# A minibinder on the helical surface of L-2-amino-thiazoline-4-carboxylic acid hydrolase

The surface covered by this 77-residue minibinder is formed mainly by two helical stretches of L-2-amino-thiazoline-4-carboxylic acid hydrolase from Leptospiraceae. It mixes nonpolar side chains with polar and charged ones. All structures and outcomes here come from computation, not experiment.

Target sequence, possibly one domain of the enzyme: MKEGKSEKPIRQLEEIEKEEIRDLLNAGWMTHDAMWFSHCVAEFGIEQTNRINRAAVRSMAAIEAKRIKKLLGMRTVESYDEIRHFVTTGFGLIRGSFMRFEFDFPGDNLFVWNVPRCFAHDGVKRLGQIERYECGIVERIIGWFEALGIGYSIDPAPNGCLMHRQGKCEMIIRLQAS

Starting binder: MEYNFDNYLELVKNIKDQEIKTKLMQLLYLFTFSGLESEEDIEFAEELLEELSDYMSDEEFAIVIDFVESFVKALNQ

On the target, one stretch runs from T31 to E43 and the other from F119 to Q129. The binder's helix 2 lies across both, while its helix 1 touches target A42 and the region around L127. Each design is compared with the parent sequence, meaning the best one so far.

## Helix 2 and its surroundings

The first design changes F to N at position 33 and is predicted to destabilize the complex. In the parent sequence, this helix 2 phenylalanine packs against target A34, F119, G123 and V124. With asparagine, no reliable binding pose emerges. A small polar amide is probably a poor substitute for a ring on this nonpolar patch, and the mutation is dropped.

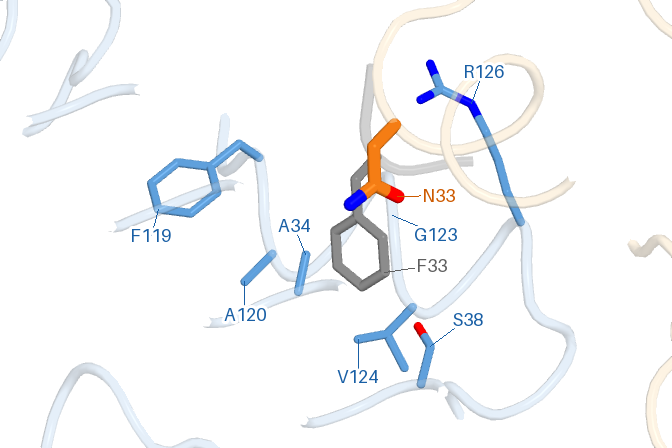
F to N at position 33 near target A34, F119, G123 and V124, with the old side chain gray, the new one orange and target residues blue. Dashes in these pictures mark polar contacts in a single prediction; the text goes by what most predictions agree on, which may be fewer bonds.

K to Y at position 13, S to L at position 34 and F to W at position 71 together score below the parent sequence. Binder K13, in helix 1, originally rests on target A42, while binder S34 in helix 2 and F71 in helix 4 only graze target R126. All three replacements are bulkier and may crowd the interface, but the pose is too uncertain to single one out. None is kept.

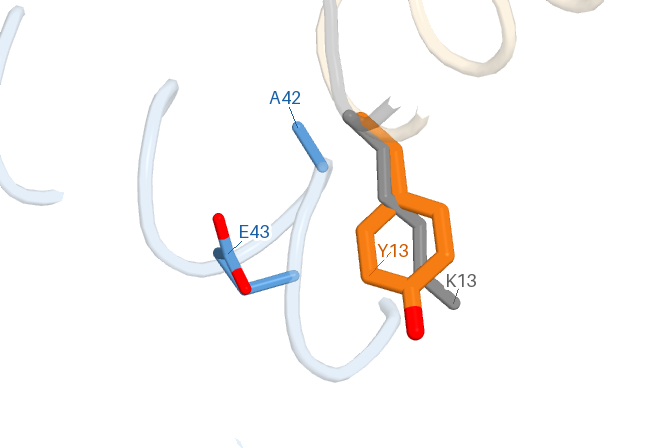
K to Y at position 13, shown with target A42 and E43.

## Helix 1 and the loop after helix 2

Changing F to V at position 5 is predicted to stabilize the complex. The helix 1 phenylalanine lies against target R126, L127 and G128, whereas valine touches only L127. A compact side chain may fit this edge more comfortably while preserving the nonpolar contact, although the contacts alone do not explain the gain. V5 enters the parent sequence.

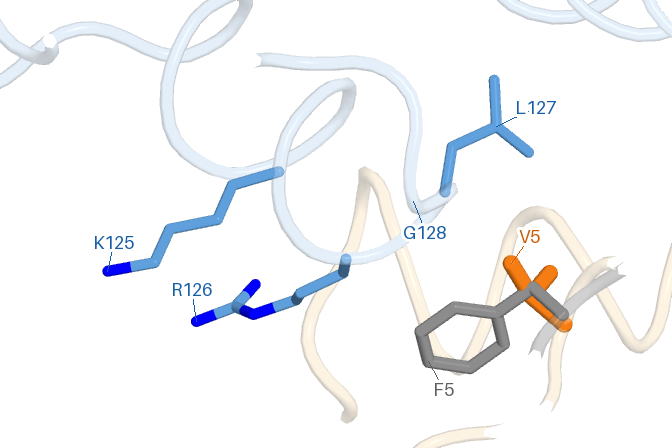
F to V at position 5 beside target K125, R126, L127 and G128.

A design with G to A at position 35 and A to E at position 74 scores level with the parent sequence. Binder position 35, in the loop after helix 2, brushes target R126 with or without the added methyl group. Position 74, in helix 4, has no lasting target contact in either form. The parent sequence stays as it is.

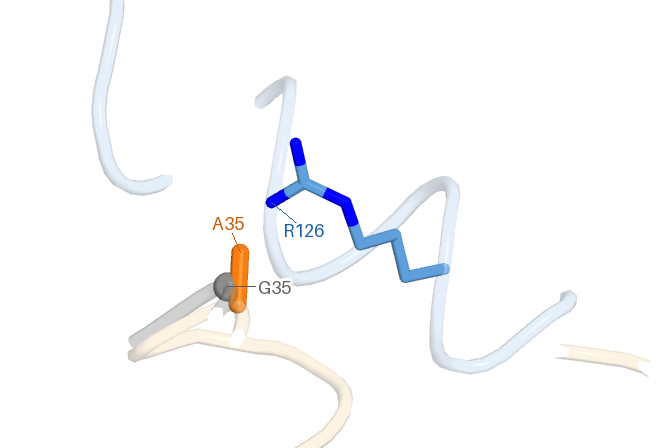
G to A at position 35, shown with target R126.

L to V at position 9 is inferior by the score. Both side chains pack from helix 1 onto target A42, so the contact partner is unchanged. Valine is shorter and favors helices less than leucine, which could loosen the packing or weaken the helix. Leucine stays.

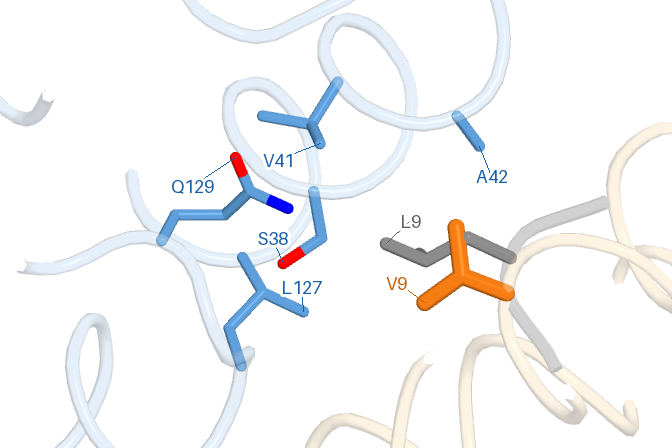
L to V at position 9 among target S38, V41, A42, L127 and Q129.

## The F119 patch, the A42 patch and the binder's outer positions

Pairing E to N at position 2 with F to W at position 33 leaves predicted stability about the same. Binder N2 just reaches target G128, where the glutamate had no steady contact. Binder W33 keeps the phenylalanine's partners, extends to target F37 and A120, and forms a hydrogen bond with target S38, as its indole NH allows. The broader contact brings no clear benefit in this design, which is set aside.

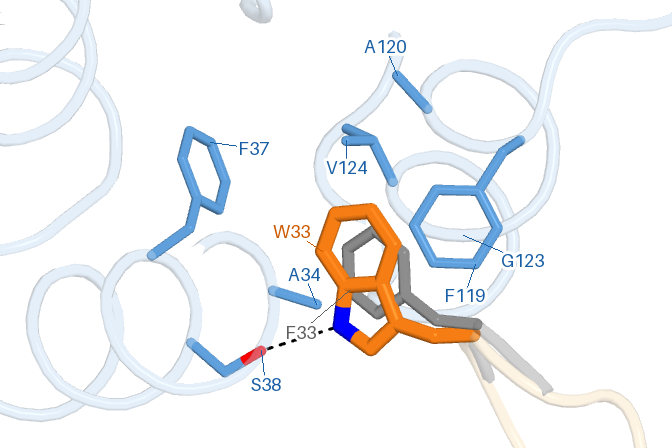
F to W at position 33, surrounded by target A34, F37, S38, F119, A120, G123 and V124.

The combination of V to E at position 12 and F to Y at position 31 is predicted to destabilize the complex. Binder V12 packs on target A42, but glutamate hardly reaches it. Position 31, in helix 2, grazes target R126 with either ring. The salt bridge from binder K21 to target E43 also disappears. A new negative charge near E43 could be responsible, though the two mutations are not separated, and both are discarded.

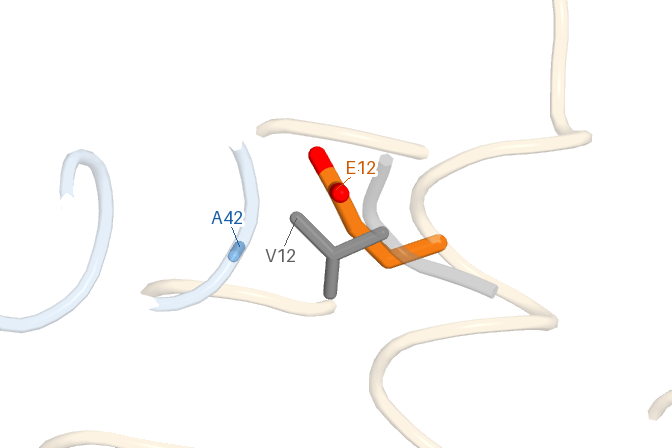
V to E at position 12 beside target A42.

With L to V at position 9 and F to S at position 33, the design scores far below the parent sequence. No dependable pose remains to replace the packing of binder L9 on target A42 and binder F33 on the F119 patch. V9 is already unfavorable alone, and the larger drop suggests a further cost from trading the ring for a small hydroxyl side chain. The parent sequence is unchanged.

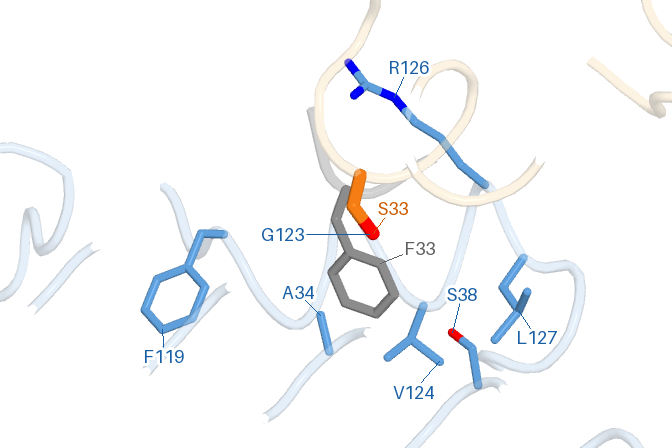
F to S at position 33, shown with target A34, S38, F119, G123, V124, R126 and L127.

L to I at position 28 together with F to Y at position 33 is inferior by the score. Isoleucine keeps the leucine's contact from helix 2 to target L127. Tyrosine still meets target A34, F119 and G123, but loses V124. Its hydroxyl may shift the ring on this nonpolar surface, or the branching of isoleucine may suit the helix less well. Neither is carried forward.

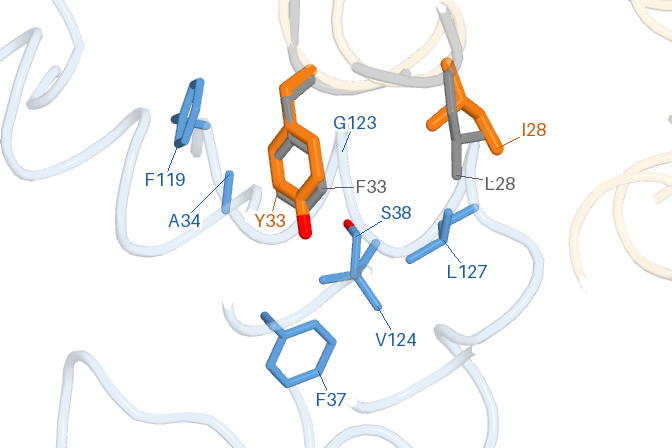
F to Y at position 33 and L to I at position 28, near target A34, F119, G123, V124 and L127.

Replacing M with N at position 1 makes no clear difference to the score. This terminal binder residue has no persistent contact with the target before or after, which fits the neutral result. Methionine remains.

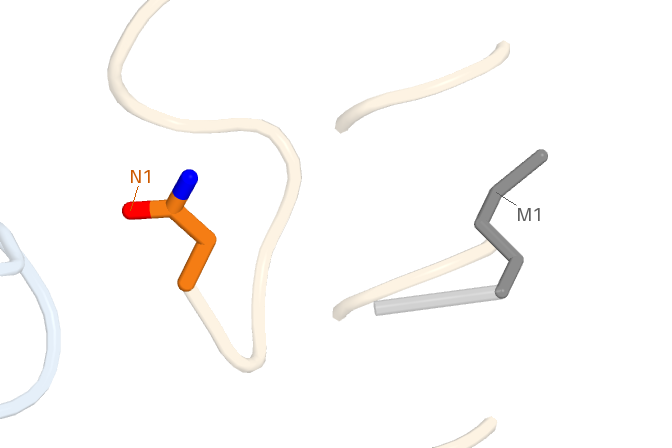
M to N at position 1, with the old binder overlaid on the new pose and no target residue near enough to draw.

On its own, F to W at position 33 scores about even with the parent sequence. The larger ring again adds target F37 and A120 to its partners and hydrogen-bonds to target S38. The patch evidently has room for it in the model, but the extra contacts do not translate into a predicted gain. The parent sequence keeps F33.

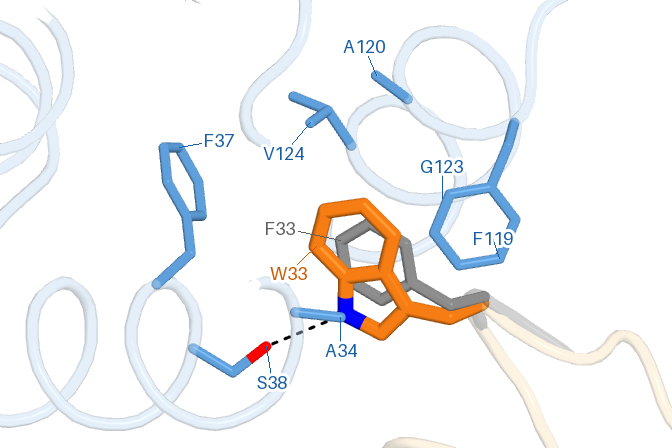
F to W at position 33 against target A34, F37, S38, F119, A120, G123 and V124.

The next design carries Q to Y at position 26, F to W at position 33 and A to E at position 74, and its predicted stability is essentially unchanged. Binder Y26, in helix 2, loses the glutamine's faint contact with target M35. Binder W33 makes the same expanded contacts as before, and E74 stays clear of the target. Elsewhere, binder K13 gains packing on target E43, while binder Y29 loses its hydrogen bond to target T31. These shifts may offset each other, and the design is not adopted.

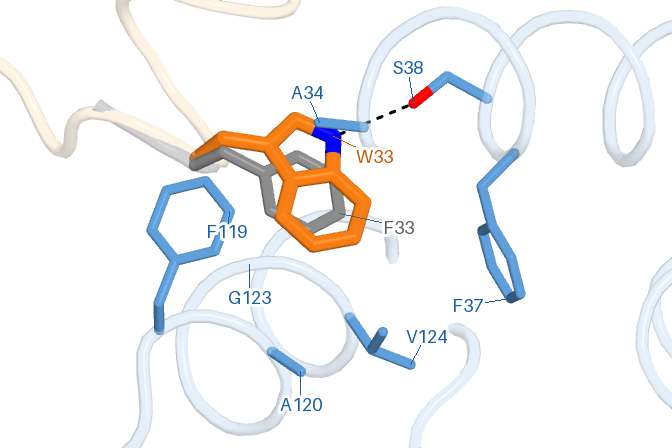
F to W at position 33, with target residues including F37, S38, F119 and V124.

L to D at position 9 with S to D at position 34 is predicted to destabilize the complex severely. Binder D9 gives up the leucine's packing on target A42. Binder D34 only skims target R126, as serine does, and forms no salt bridge with it. Placing a short, charged side chain at a nonpolar contact is a plausible cause, though either aspartate could also weaken its helix. Both are rejected.

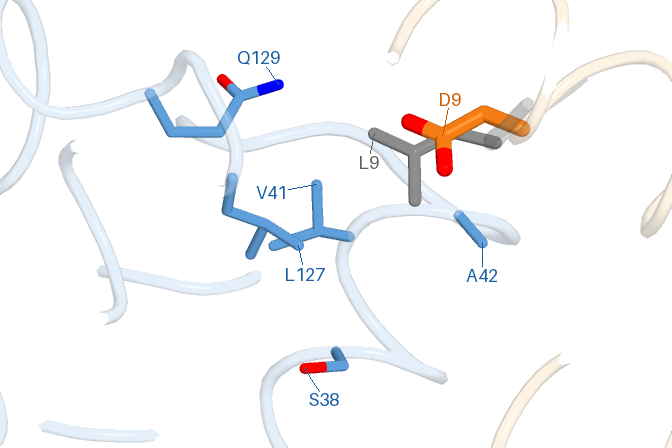
L to D at position 9 among target S38, V41, A42, L127 and Q129.

Mutating N to R at position 7, V to A at position 12 and F to Q at position 44 produces a tie with the parent sequence. Binder positions 7, in helix 1, and 44, in helix 3, have no steady target contact either way. Binder A12 no longer packs on target A42, which suggests that the valine's contact is dispensable. The earlier loss with E12 may therefore reflect its charge or the accompanying mutation. The parent sequence is retained.

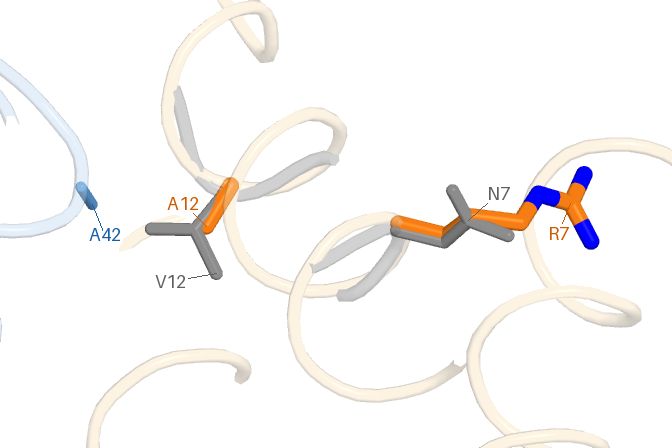
V to A at position 12 and N to R at position 7, shown with target A42.

## Around R126 and beyond the contact surface

Combining F to W at position 33, G to A at position 35 and F to M at position 71 is superior by the score. Binder W33 covers target A34, F37, F119, G123 and V124 and hydrogen-bonds to S38. Binder A35 and M71 now pack against target R126, which their predecessors only grazed. A methyl group and a flexible methionine could both nestle along the arginine's hydrocarbon stem. W33 is neutral alone, as is A35 when paired with E74, so the gain may come from M71 or from the combination. All three join the parent sequence.

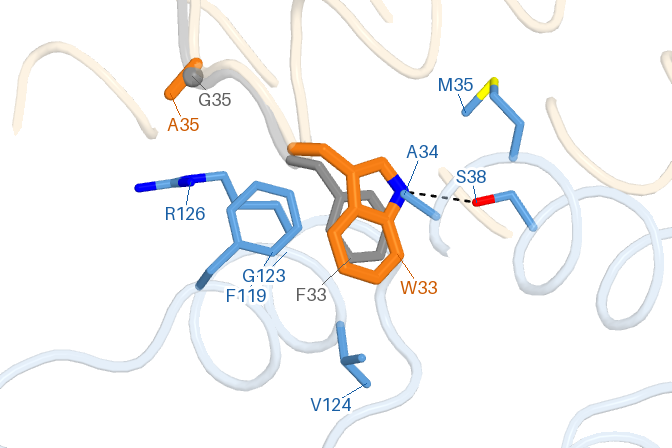
F to W at position 33 and G to A at position 35, near target A34, S38, F119, V124 and R126.

A to E at position 74 scores neither clearly above nor below the updated parent sequence. This helix 4 position still makes no steady contact, so the added charge has no evident partner on the target. Alanine stays.

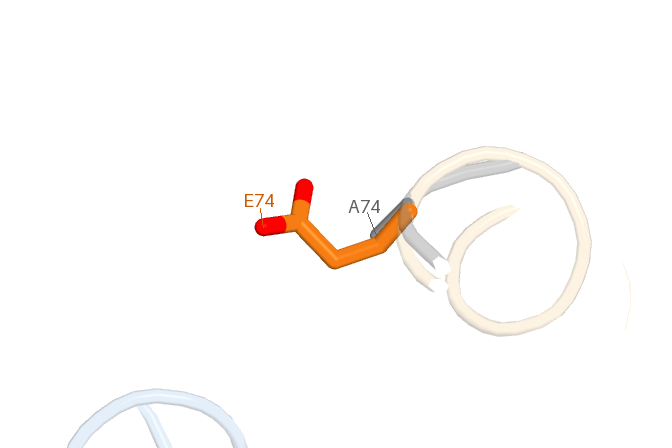
A to E at position 74, with no target residue close enough to draw.

N to A at position 4 with Q to F at position 18 is predicted to stabilize the complex. Neither binder position, in helix 1 and helix 2 respectively, has lasting contact with the target before or after, so the contacts do not account for the result. Alanine's preference for helices might help the binder hold its shape, but its effect cannot be separated from that of F18. Both mutations are kept.

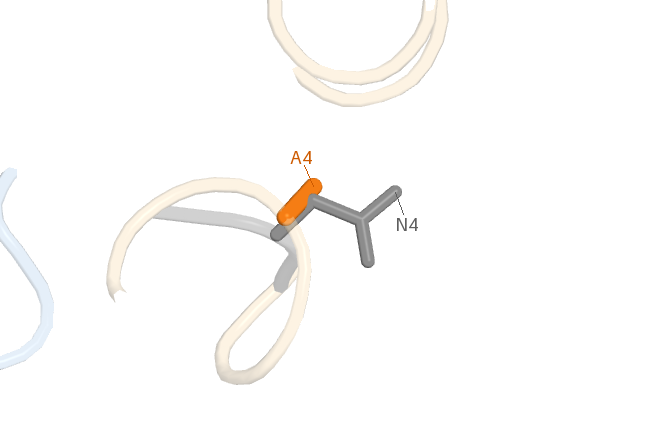
N to A at position 4, with no target residue within drawing range.

## The interface as a whole

This last design is the best overall, scoring far above the starting binder with a confidently predicted interface. It differs from the start at A4, V5, F18, W33, A35 and M71. In its model, target R126 is contacted by binder T32 and L75, while A35 and M71 are no longer among the main contacts.

Final binder: MEYAVDNYLELVKNIKDFEIKTKLMQLLYLFTWSALESEEDIEFAEELLEELSDYMSDEEFAIVIDFVESMVKALNQ

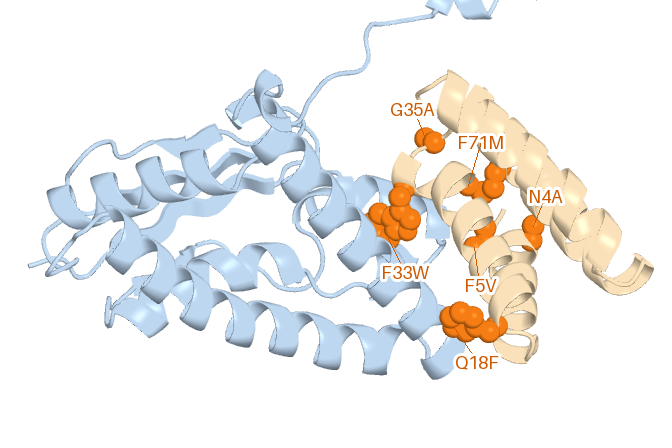
The final complex, with the target pale blue, the binder pale orange and the side chains that differ from the start as orange spheres.

The predictions favor a large, mostly nonpolar ring at binder position 33, covering target A34, F119, G123 and V124. Phenylalanine and tryptophan both serve, with tryptophan also reaching target F37 and S38. In helix 1, they favor leucine at position 9 against target A42 and a compact valine at position 5 against target L127. Small or flexible nonpolar side chains at positions 35 and 71 are favored in combination with W33.

The rest of helix 2 completes the modelled interface. Binder K21 pairs with target E43, M25 lies on target S38 and H39, and L28 meets target L127. Binder Y29 hydrogen-bonds to target T31, and T32 makes a backbone hydrogen bond with target R126. These residues are reasonable to preserve, although only L28 is varied here.

The predictions argue most clearly against small polar residues at position 33 and against shortening L9. Acidic residues at positions 9, 12 and 34, and tyrosine at 33, also appear only in poorer designs, though always alongside another mutation. More contact does not by itself mean stronger predicted binding on this target.